# Editing a Minibinder Against an Actinomadura DUF4304 Protein

The surface covered by the binder consists of several strands and their connecting loops, where aromatic and aliphatic side chains lie beside charged ones. It belongs to a DUF4304 domain-containing protein from Actinomadura, and the sequence used here may represent a single domain. The binder is a helical miniprotein of 65 residues that meets this surface with its second and third helices.

Target sequence: MTRTQTGVEVRKAQLNDAAPRSQARLPSGLVRLDEELRRLGWATSPRFGDSLPSLLVYCAQTPHFGETVTVRPGTRPGQWWYVASGGERLADYPDAALAAARLTSTLLPWVRAALGHPPSPSQPLTIFELRRRLPDVPCWWGHRTREWWAMVGEGDDFRLVHAATVDDLARAIATAQQRHR

Starting binder: MVTAEELVRRIRERAYEHGALSPEKRYRLALLEIIVRQEARRQGGELDSPEVRRYLAVAEDIIDD

Modelled complex:
Amino acid sequence: MTRTQTGVEVRKAQLNDAAPRSQARLPSGLVRLDEELRRLGWATSPRFGDSLPSLLVYCAQTPHFGETVTVRPGTRPGQWWYVASGGERLADYPDAALAAARLTSTLLPWVRAALGHPPSPSQPLTIFELRRRLPDVPCWWGHRTREWWAMVGEGDDFRLVHAATVDDLARAIATAQQRHR
Amino acid sequence: MVTAEELVRRIRERAYEHGALSPEKRYRLALLEIIVRQEARRQGGELDSPEVRRYLAVAEDIIDD
Repeated sequence: MTRTQTGVEVRKAQLNDAAPRSQARLPSGLVRLDEELRRLGWATSPRFGDSLPSLLVYCAQTPHFGETVTVRPGTRPGQWWYVASGGERLADYPDAALAAARLTSTLLPWVRAALGHPPSPSQPLTIFELRRRLPDVPCWWGHRTREWWAMVGEGDDFRLVHAATVDDLARAIATAQQRHR
Repeated sequence: MVTAEELVRRIRERAYEHGALSPEKRYRLALLEIIVRQEARRQGGELDSPEVRRYLAVAEDIIDD
């Protein structure tokens, strides 16, 4: 590819076209995306004080691999997009959930490769993968307890399970589901 | 020793003090209330102090998540 379109040119043009005073709403849109990404297990580094606010997204275990997200004007009046540093449109603003899902699809293969986990059924389970496999099972990191937690069940029969690692949490969930059958 | 309803009251009080919670957090707290009642029934109606402290810590983790 010998195209002259570069992320630097796009970023500079966007900074010049989007005056700093006209970007007041961009931090709130990135705050919502930040919340979604952290809910999915990503680490983030907000750069909301810059002239073009941005959000750096990465996996804490592989901090060298990440993505920078901005909010840019779209092609129609009043339209705004979540955009990755390579210029890829992730989603229409304010759909932070879709933007986070698209980022995860882009980043997760790189994170798995960087952790030395080729596609294999014996790979350690990530929280991203666990949540994708079990979207109806609430699970979260407990800052006070310093453990992973999940709630397993249906109706009025639920069990609270916990574990120090995501792999152990997945085992606890599976065990609880088997006892529930 | 604390009854399930007393523990649920404490959880709801802490959630109220925190302010507005997302629908997802409210759902998780509702599930926690179900779990608390289920466990208290298994133990004859009351929970001991270590369990009460643990459930309150879990509630705080949900609220602060």

All structures and changes in binding described here are computed, and none has been confirmed by measurement. Each candidate is built on, and compared with, the best design so far, called the template. Residues numbered above 65 belong to the target, and the others belong to the binder unless stated otherwise.

## R54Y

With R54Y in place, predicted binding is weaker than for the template, the starting design. Arg54, on helix 3, donates a hydrogen bond to His162, whereas the tyrosine variant cannot be placed reliably on the target. A rigid ring may suit this position less than a long, flexible, charged side chain.

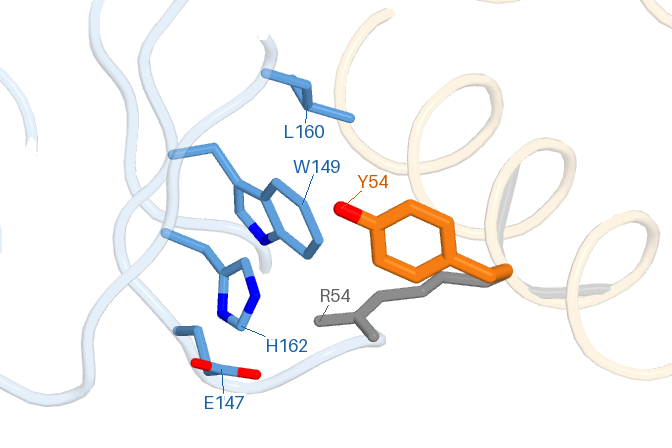
R54Y overlaid on the template's pose near Trp149, Leu160 and His162, with the old side chain gray, the new one orange and target residues blue. The close-ups each come from a single predicted structure, whose polar contacts are dashed; the discussion ignores those that don't recur across predictions.

## L32Y/I35M/D61M/I62A

As long as L32Y/I35M/D61M/I62A is included, the binder is expected to underperform the template by a wide margin. In the template, Leu32 and Ile35 cover Met151, Ile62 rests on Trp140, and Asp61 hydrogen-bonds to the backbone from His143 to Thr145. Methionine cannot reproduce that polar network, but with no dependable model of the complex, the loss cannot be assigned to one edit.

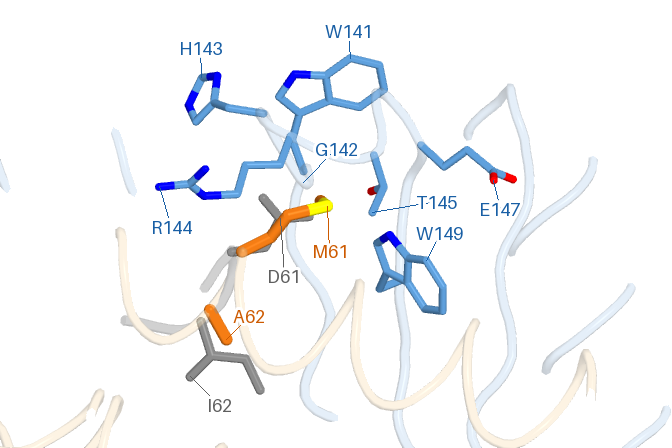
D61M and I62A overlaid on the template's pose beside target residues Trp141 to Thr145.

## L31Y/A57D

Following L31Y/A57D, the complex is predicted to be less stable, and its arrangement is uncertain. Leu31 on helix 2 lies against Met151 and Phe158, while Ala57 only grazes Arg144 and Thr145. Tyrosine may be too bulky for the former site, although the new aspartate could equally be responsible.

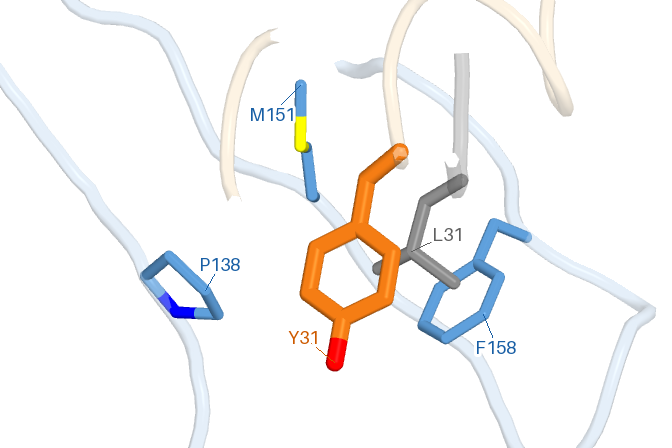
L31Y with the target's Pro138, Met151 and Phe158.

## R28Y/Q38R/A57V

The R28Y/Q38R/A57V variant is predicted to bind more tightly than the template and replaces it. Tyr28 keeps the arginine's contacts with Pro138 and Trp140 and also reaches Met151, while Val57 fills out against Arg144. At binder position 38, a hydrogen bond to the Phe158 backbone gives way to a salt bridge with Asp157, albeit close to the positive Arg159. Elsewhere, Asp61 pairs with Arg144 as Glu60 lets go, and Asp65 pairs with the target's own Arg38. Broader nonpolar coverage plausibly helps, but the edits are not separated.

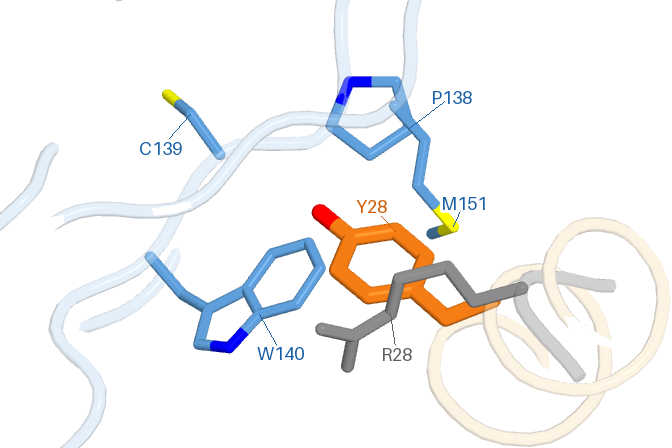
R28Y with the target's Pro138, Trp140 and Met151.

## L32N

If L32N is made, predicted binding drops sharply, and no credible pose remains. Leu32 now only brushes Met151 and Leu160, so its direct contacts do not explain so large a loss. It may support the binder's own packing or shield the edge of the nonpolar patch, roles that a small polar amide would fill poorly.

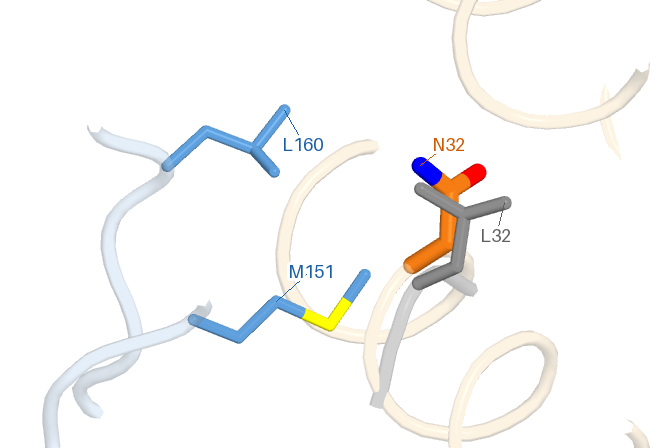
L32N with the target's Met151 and Leu160.

## L31F/L32K/E60M/D65E

Against the template, L31F/L32K/E60M/D65E ranks far lower for predicted binding. It puts a ring where Leu31 meets Met151 and Phe158, a charge in place of Leu32, and different side chains near Arg144 and the target's Arg38. The model offers no trustworthy new contacts. Given the L32N result, the lysine is a reasonable suspect, though an unproven one.

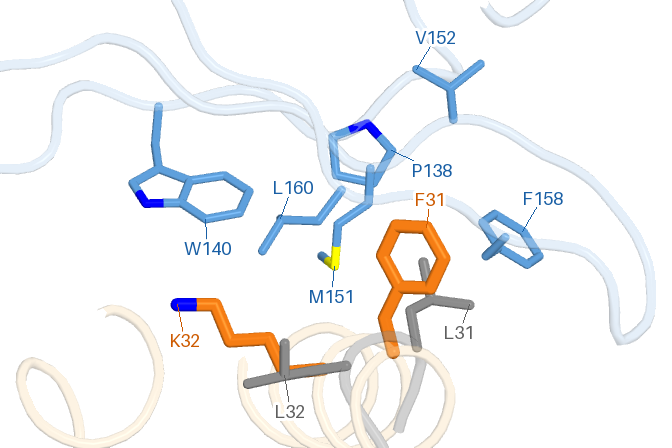
L31F and L32K overlaid on the template's pose near Met151, Phe158 and Leu160.

## L31I/V57I

With L31I/V57I in place, predicted binding is about the same, and the template stands. Ile31 retains Met151 and Phe158, and Ile57 lies against Arg144 as valine does. The binder's Arg42 comes near the like-charged Arg159. Both positions appear to tolerate a conservative aliphatic exchange.

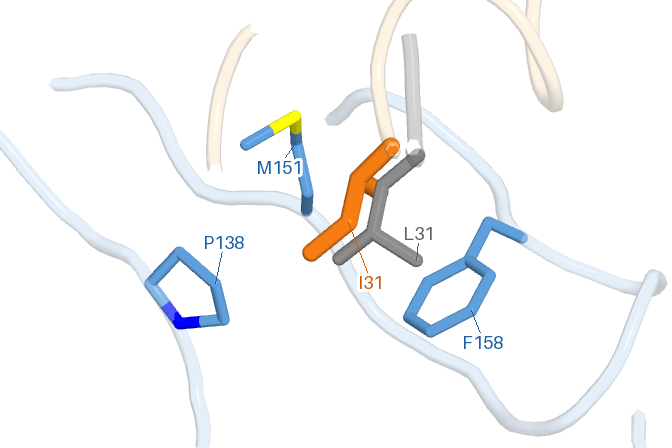
L31I with the target's Pro138, Met151 and Phe158.

## I34M/I62F

A binder carrying I34M/I62F is expected to underperform the template. Both side chains gain reach, Met34 adding Phe158 to Asp156 and Phe62 adding Met151 to Trp140. However, Tyr28 loses Met151, and Glu24 replaces Asp65 as the partner of the target's Arg38. The new residues may displace useful packing instead of adding to it.

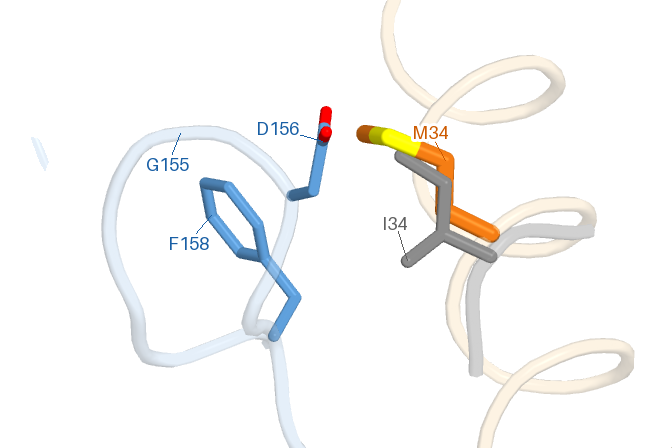
I34M with the target's Gly155, Asp156 and Phe158.

## I34L/R54S/Y55M

Following I34L/R54S/Y55M, the modelled complex is less stable. Leu34 preserves the contact with Asp156, but Ser54 gives up the arginine's packing against Trp149, and Met55 scarcely reaches Leu160, which tyrosine covers. Tyr28 also loses Met151. Thinner coverage by helix 3 is a plausible cause.

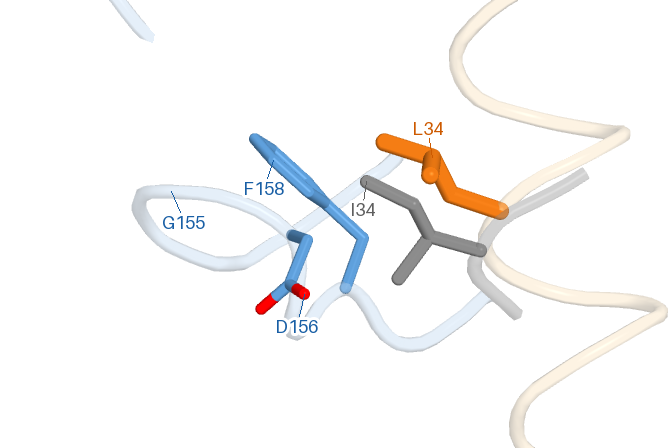
I34L with the target's Gly155, Asp156 and Phe158.

## L31I

The L31I variant is predicted to bind about as tightly as the template and is not adopted. Isoleucine meets Met151 and Phe158 just as leucine does, suggesting that the site accepts either branching pattern at this size.

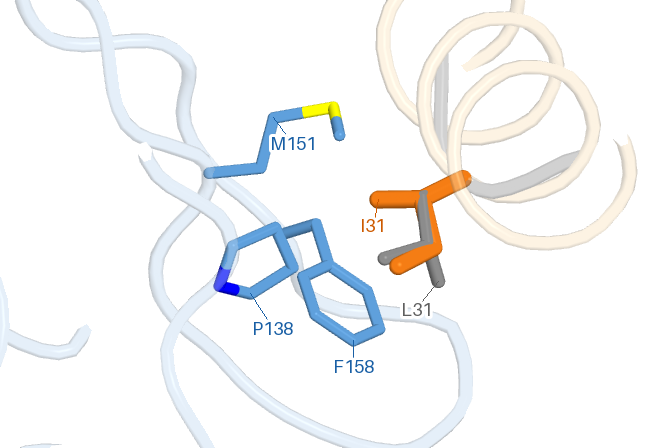
L31I on its own, beside the target's Pro138, Met151 and Phe158.

## Y28L

If Y28L is made, predicted binding goes down. Leucine still touches Pro138 and Trp140 but falls short of Met151, which Leu32 picks up instead. Val58 also loses Trp140, and Asp65 its salt bridge. Position 28 thus seems to need reach across the patch as well as hydrophobicity.

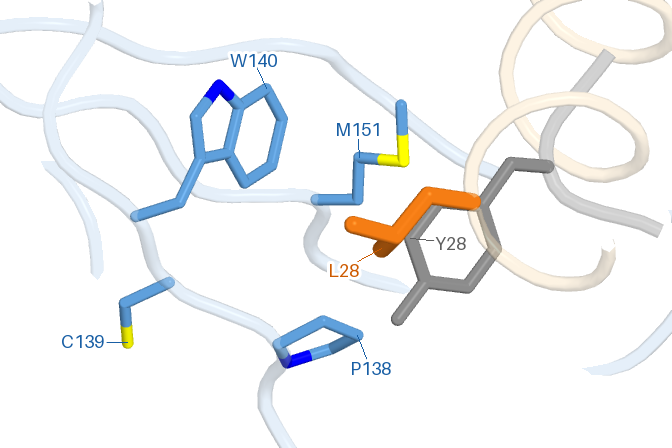
Y28L with the target's Pro138, Trp140 and Met151.

## L31M/I34L/R54A/D64E

Compared with the template, L31M/I34L/R54A/D64E ranks much lower for predicted binding and has no well-defined pose. Alanine removes the long side chain lying on Trp149, and glutamate lengthens the acid paired with Arg144. The helix 2 edits alter residues facing Met151, Phe158 and Asp156. Any of these changes could contribute.

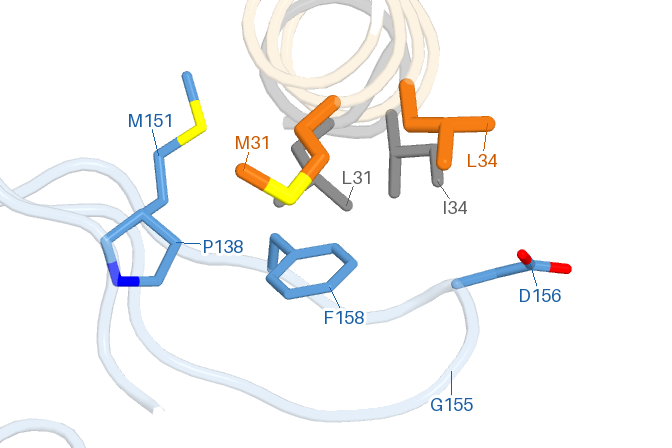
L31M and I34L with the target's Met151, Asp156 and Phe158.

## I34A/I35H/V58T/D65E

With I34A/I35H/V58T/D65E in place, predicted binding is far weaker. Ile35 ordinarily spans Met151 and Phe158 to Leu160, and Val58 sits against Trp140 and Trp149. Polar groups at both sites, together with a truncated residue 34, probably erode the hydrophobic center, although the variant's pose is too uncertain to show this.

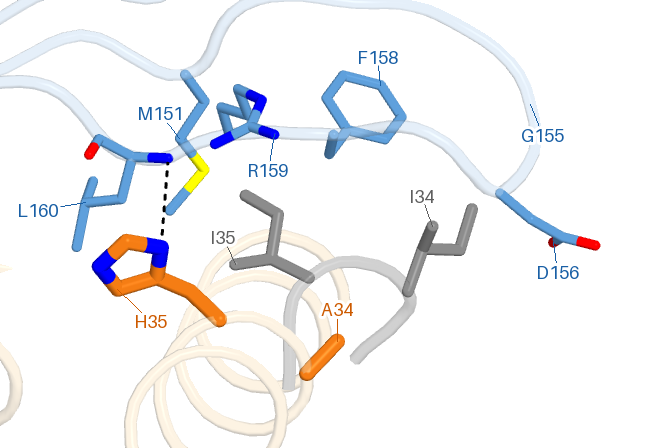
I35H and I34A with the target's Met151, Asp156, Phe158 and Leu160.

## Y28F/I35L

With Y28F/I35L included, the binder is expected to fall far behind the template, and it finds no convincing pose. Tyr28 loses only its hydroxyl, and Ile35 only changes its branching. The size of the effect suggests a strict shape requirement over Phe158 and Leu160, a role for the hydroxyl, or both.

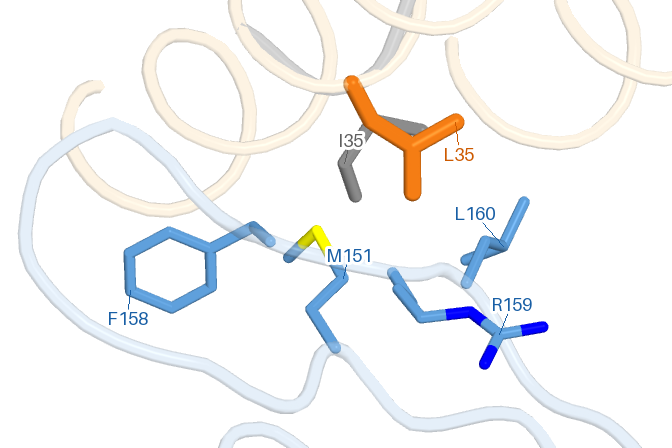
I35L overlaid on the template's pose near Met151, Phe158, Arg159 and Leu160.

## I34L/I35Y/D61S/I62Q

Following I34L/I35Y/D61S/I62Q, the complex is predicted to be much less stable. No reliable geometry emerges, but tyrosine may crowd the Phe158 site, serine cannot form Asp61's salt bridge to Arg144, and glutamine brings a polar group to Trp140. Their separate costs are unknown.

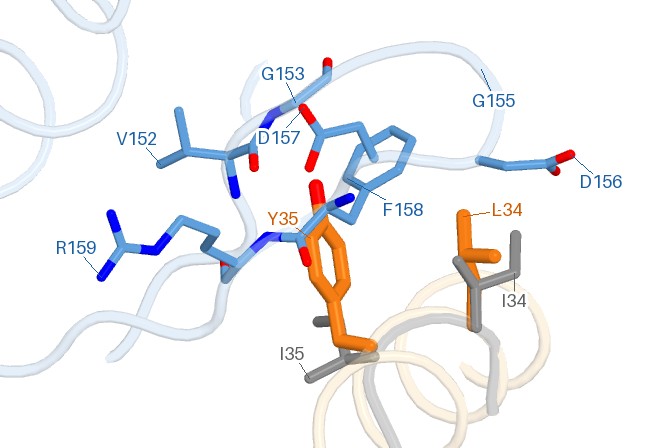
I35Y and I34L overlaid on the template's pose beside target residues Gly155 to Arg159.

## L31I/V58I

The L31I/V58I variant is predicted to bind more tightly and becomes the template. Ile31 keeps Met151 and Phe158, and since L31I alone is neutral, V58I is the likelier source of the gain. Ile58 retains Trp149 but loses Trp140, while Arg54 leaves Trp149 and Glu60 regains its salt bridge with Arg144. The larger side chain may fit Trp149 better, though the contacts do not settle this.

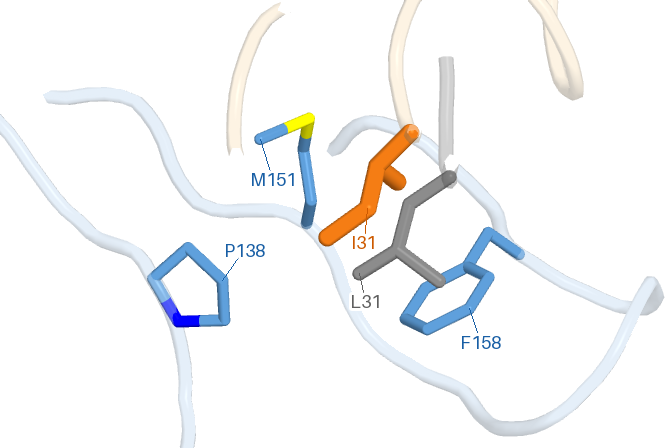
L31I beside the target's Pro138, Met151 and Phe158.

## D65A

If D65A is made, predicted binding goes up, and the edit is carried forward. The terminal residue gives up its salt bridge with the target's Arg38 and settles against Trp140, while Arg54 loses a hydrogen bond to His162. An exposed ion pair often contributes little because water competes for both charges, so a small nonpolar contact may be worth more here.

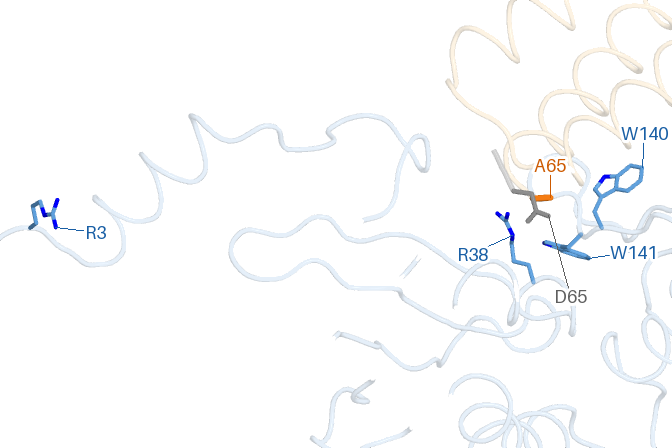
D65A with the target's Arg38, Trp140 and Trp141.

## V8I/P23A/Y28M/E60L

Against the template, V8I/P23A/Y28M/E60L ranks higher for predicted binding and is retained. Met28 spans Pro138, Trp140 and Met151 as tyrosine does, consistent with a need for reach. Leu60 forfeits the salt bridge to Arg144 but keeps the packing and a backbone hydrogen bond. Positions 8 and 23 make no lasting target contact before or after. The pose shifts, bringing Tyr27 onto Pro138 and Ile35 off Met151, and separating Lys25 from the target's like-charged Arg38. No single edit can be credited.

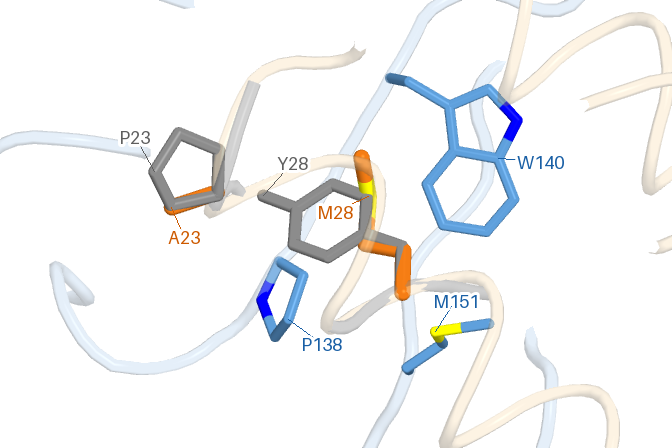
Y28M and P23A with the target's Pro138, Trp140 and Met151, the previous binder overlaid on the new pose.

## What the predictions favor

This last candidate is the best design overall. Its predicted binding is far better than that of the starting binder, and its interface is modelled with confidence.

Final binder: MVTAEELIRRIRERAYEHGALSAEKRYMLAILEIIVRREARRQGGELDSPEVRRYLVIALDIIDA

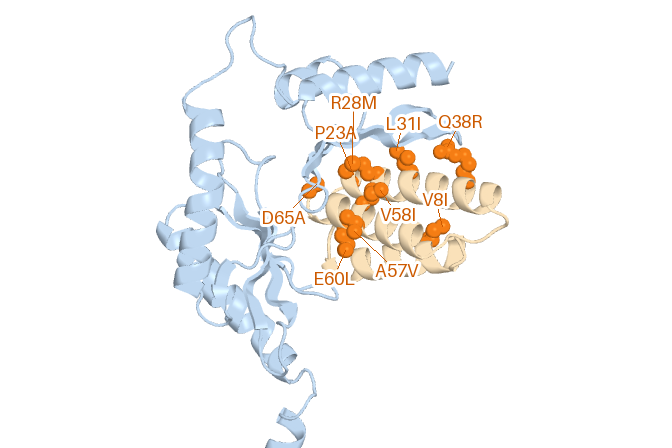
The final complex, with the target pale blue, the binder pale orange and side chains that differ from the start as orange spheres.

The predictions favor nonpolar side chains of well-matched size over the target's hydrophobic patch. On helix 2, this means a long residue at 28 spanning Pro138, Trp140 and Met151, leucine or isoleucine at 31, and isoleucine at 35 over Phe158 and Leu160. Ile58 covers Trp149, while Ile62 and a small, uncharged residue at 65 cover Trp140.

Polar contacts flank this center. Asp61 grips the loop from His143 to Thr145 and, with Asp64, pairs with Arg144, against which Val57 and Leu60 lie. The binder's Arg38 hydrogen-bonds to the backbone of Asp156 and Phe158, and Arg54 to His162.

The clearest changes to avoid are asparagine at 32, leucine at 28 and tyrosine at 54. Rings at 31 and replacements of Ile34, Ile35, Asp61 or Ile62 also fare poorly in the predictions, but only in combinations, so those cautions are less certain.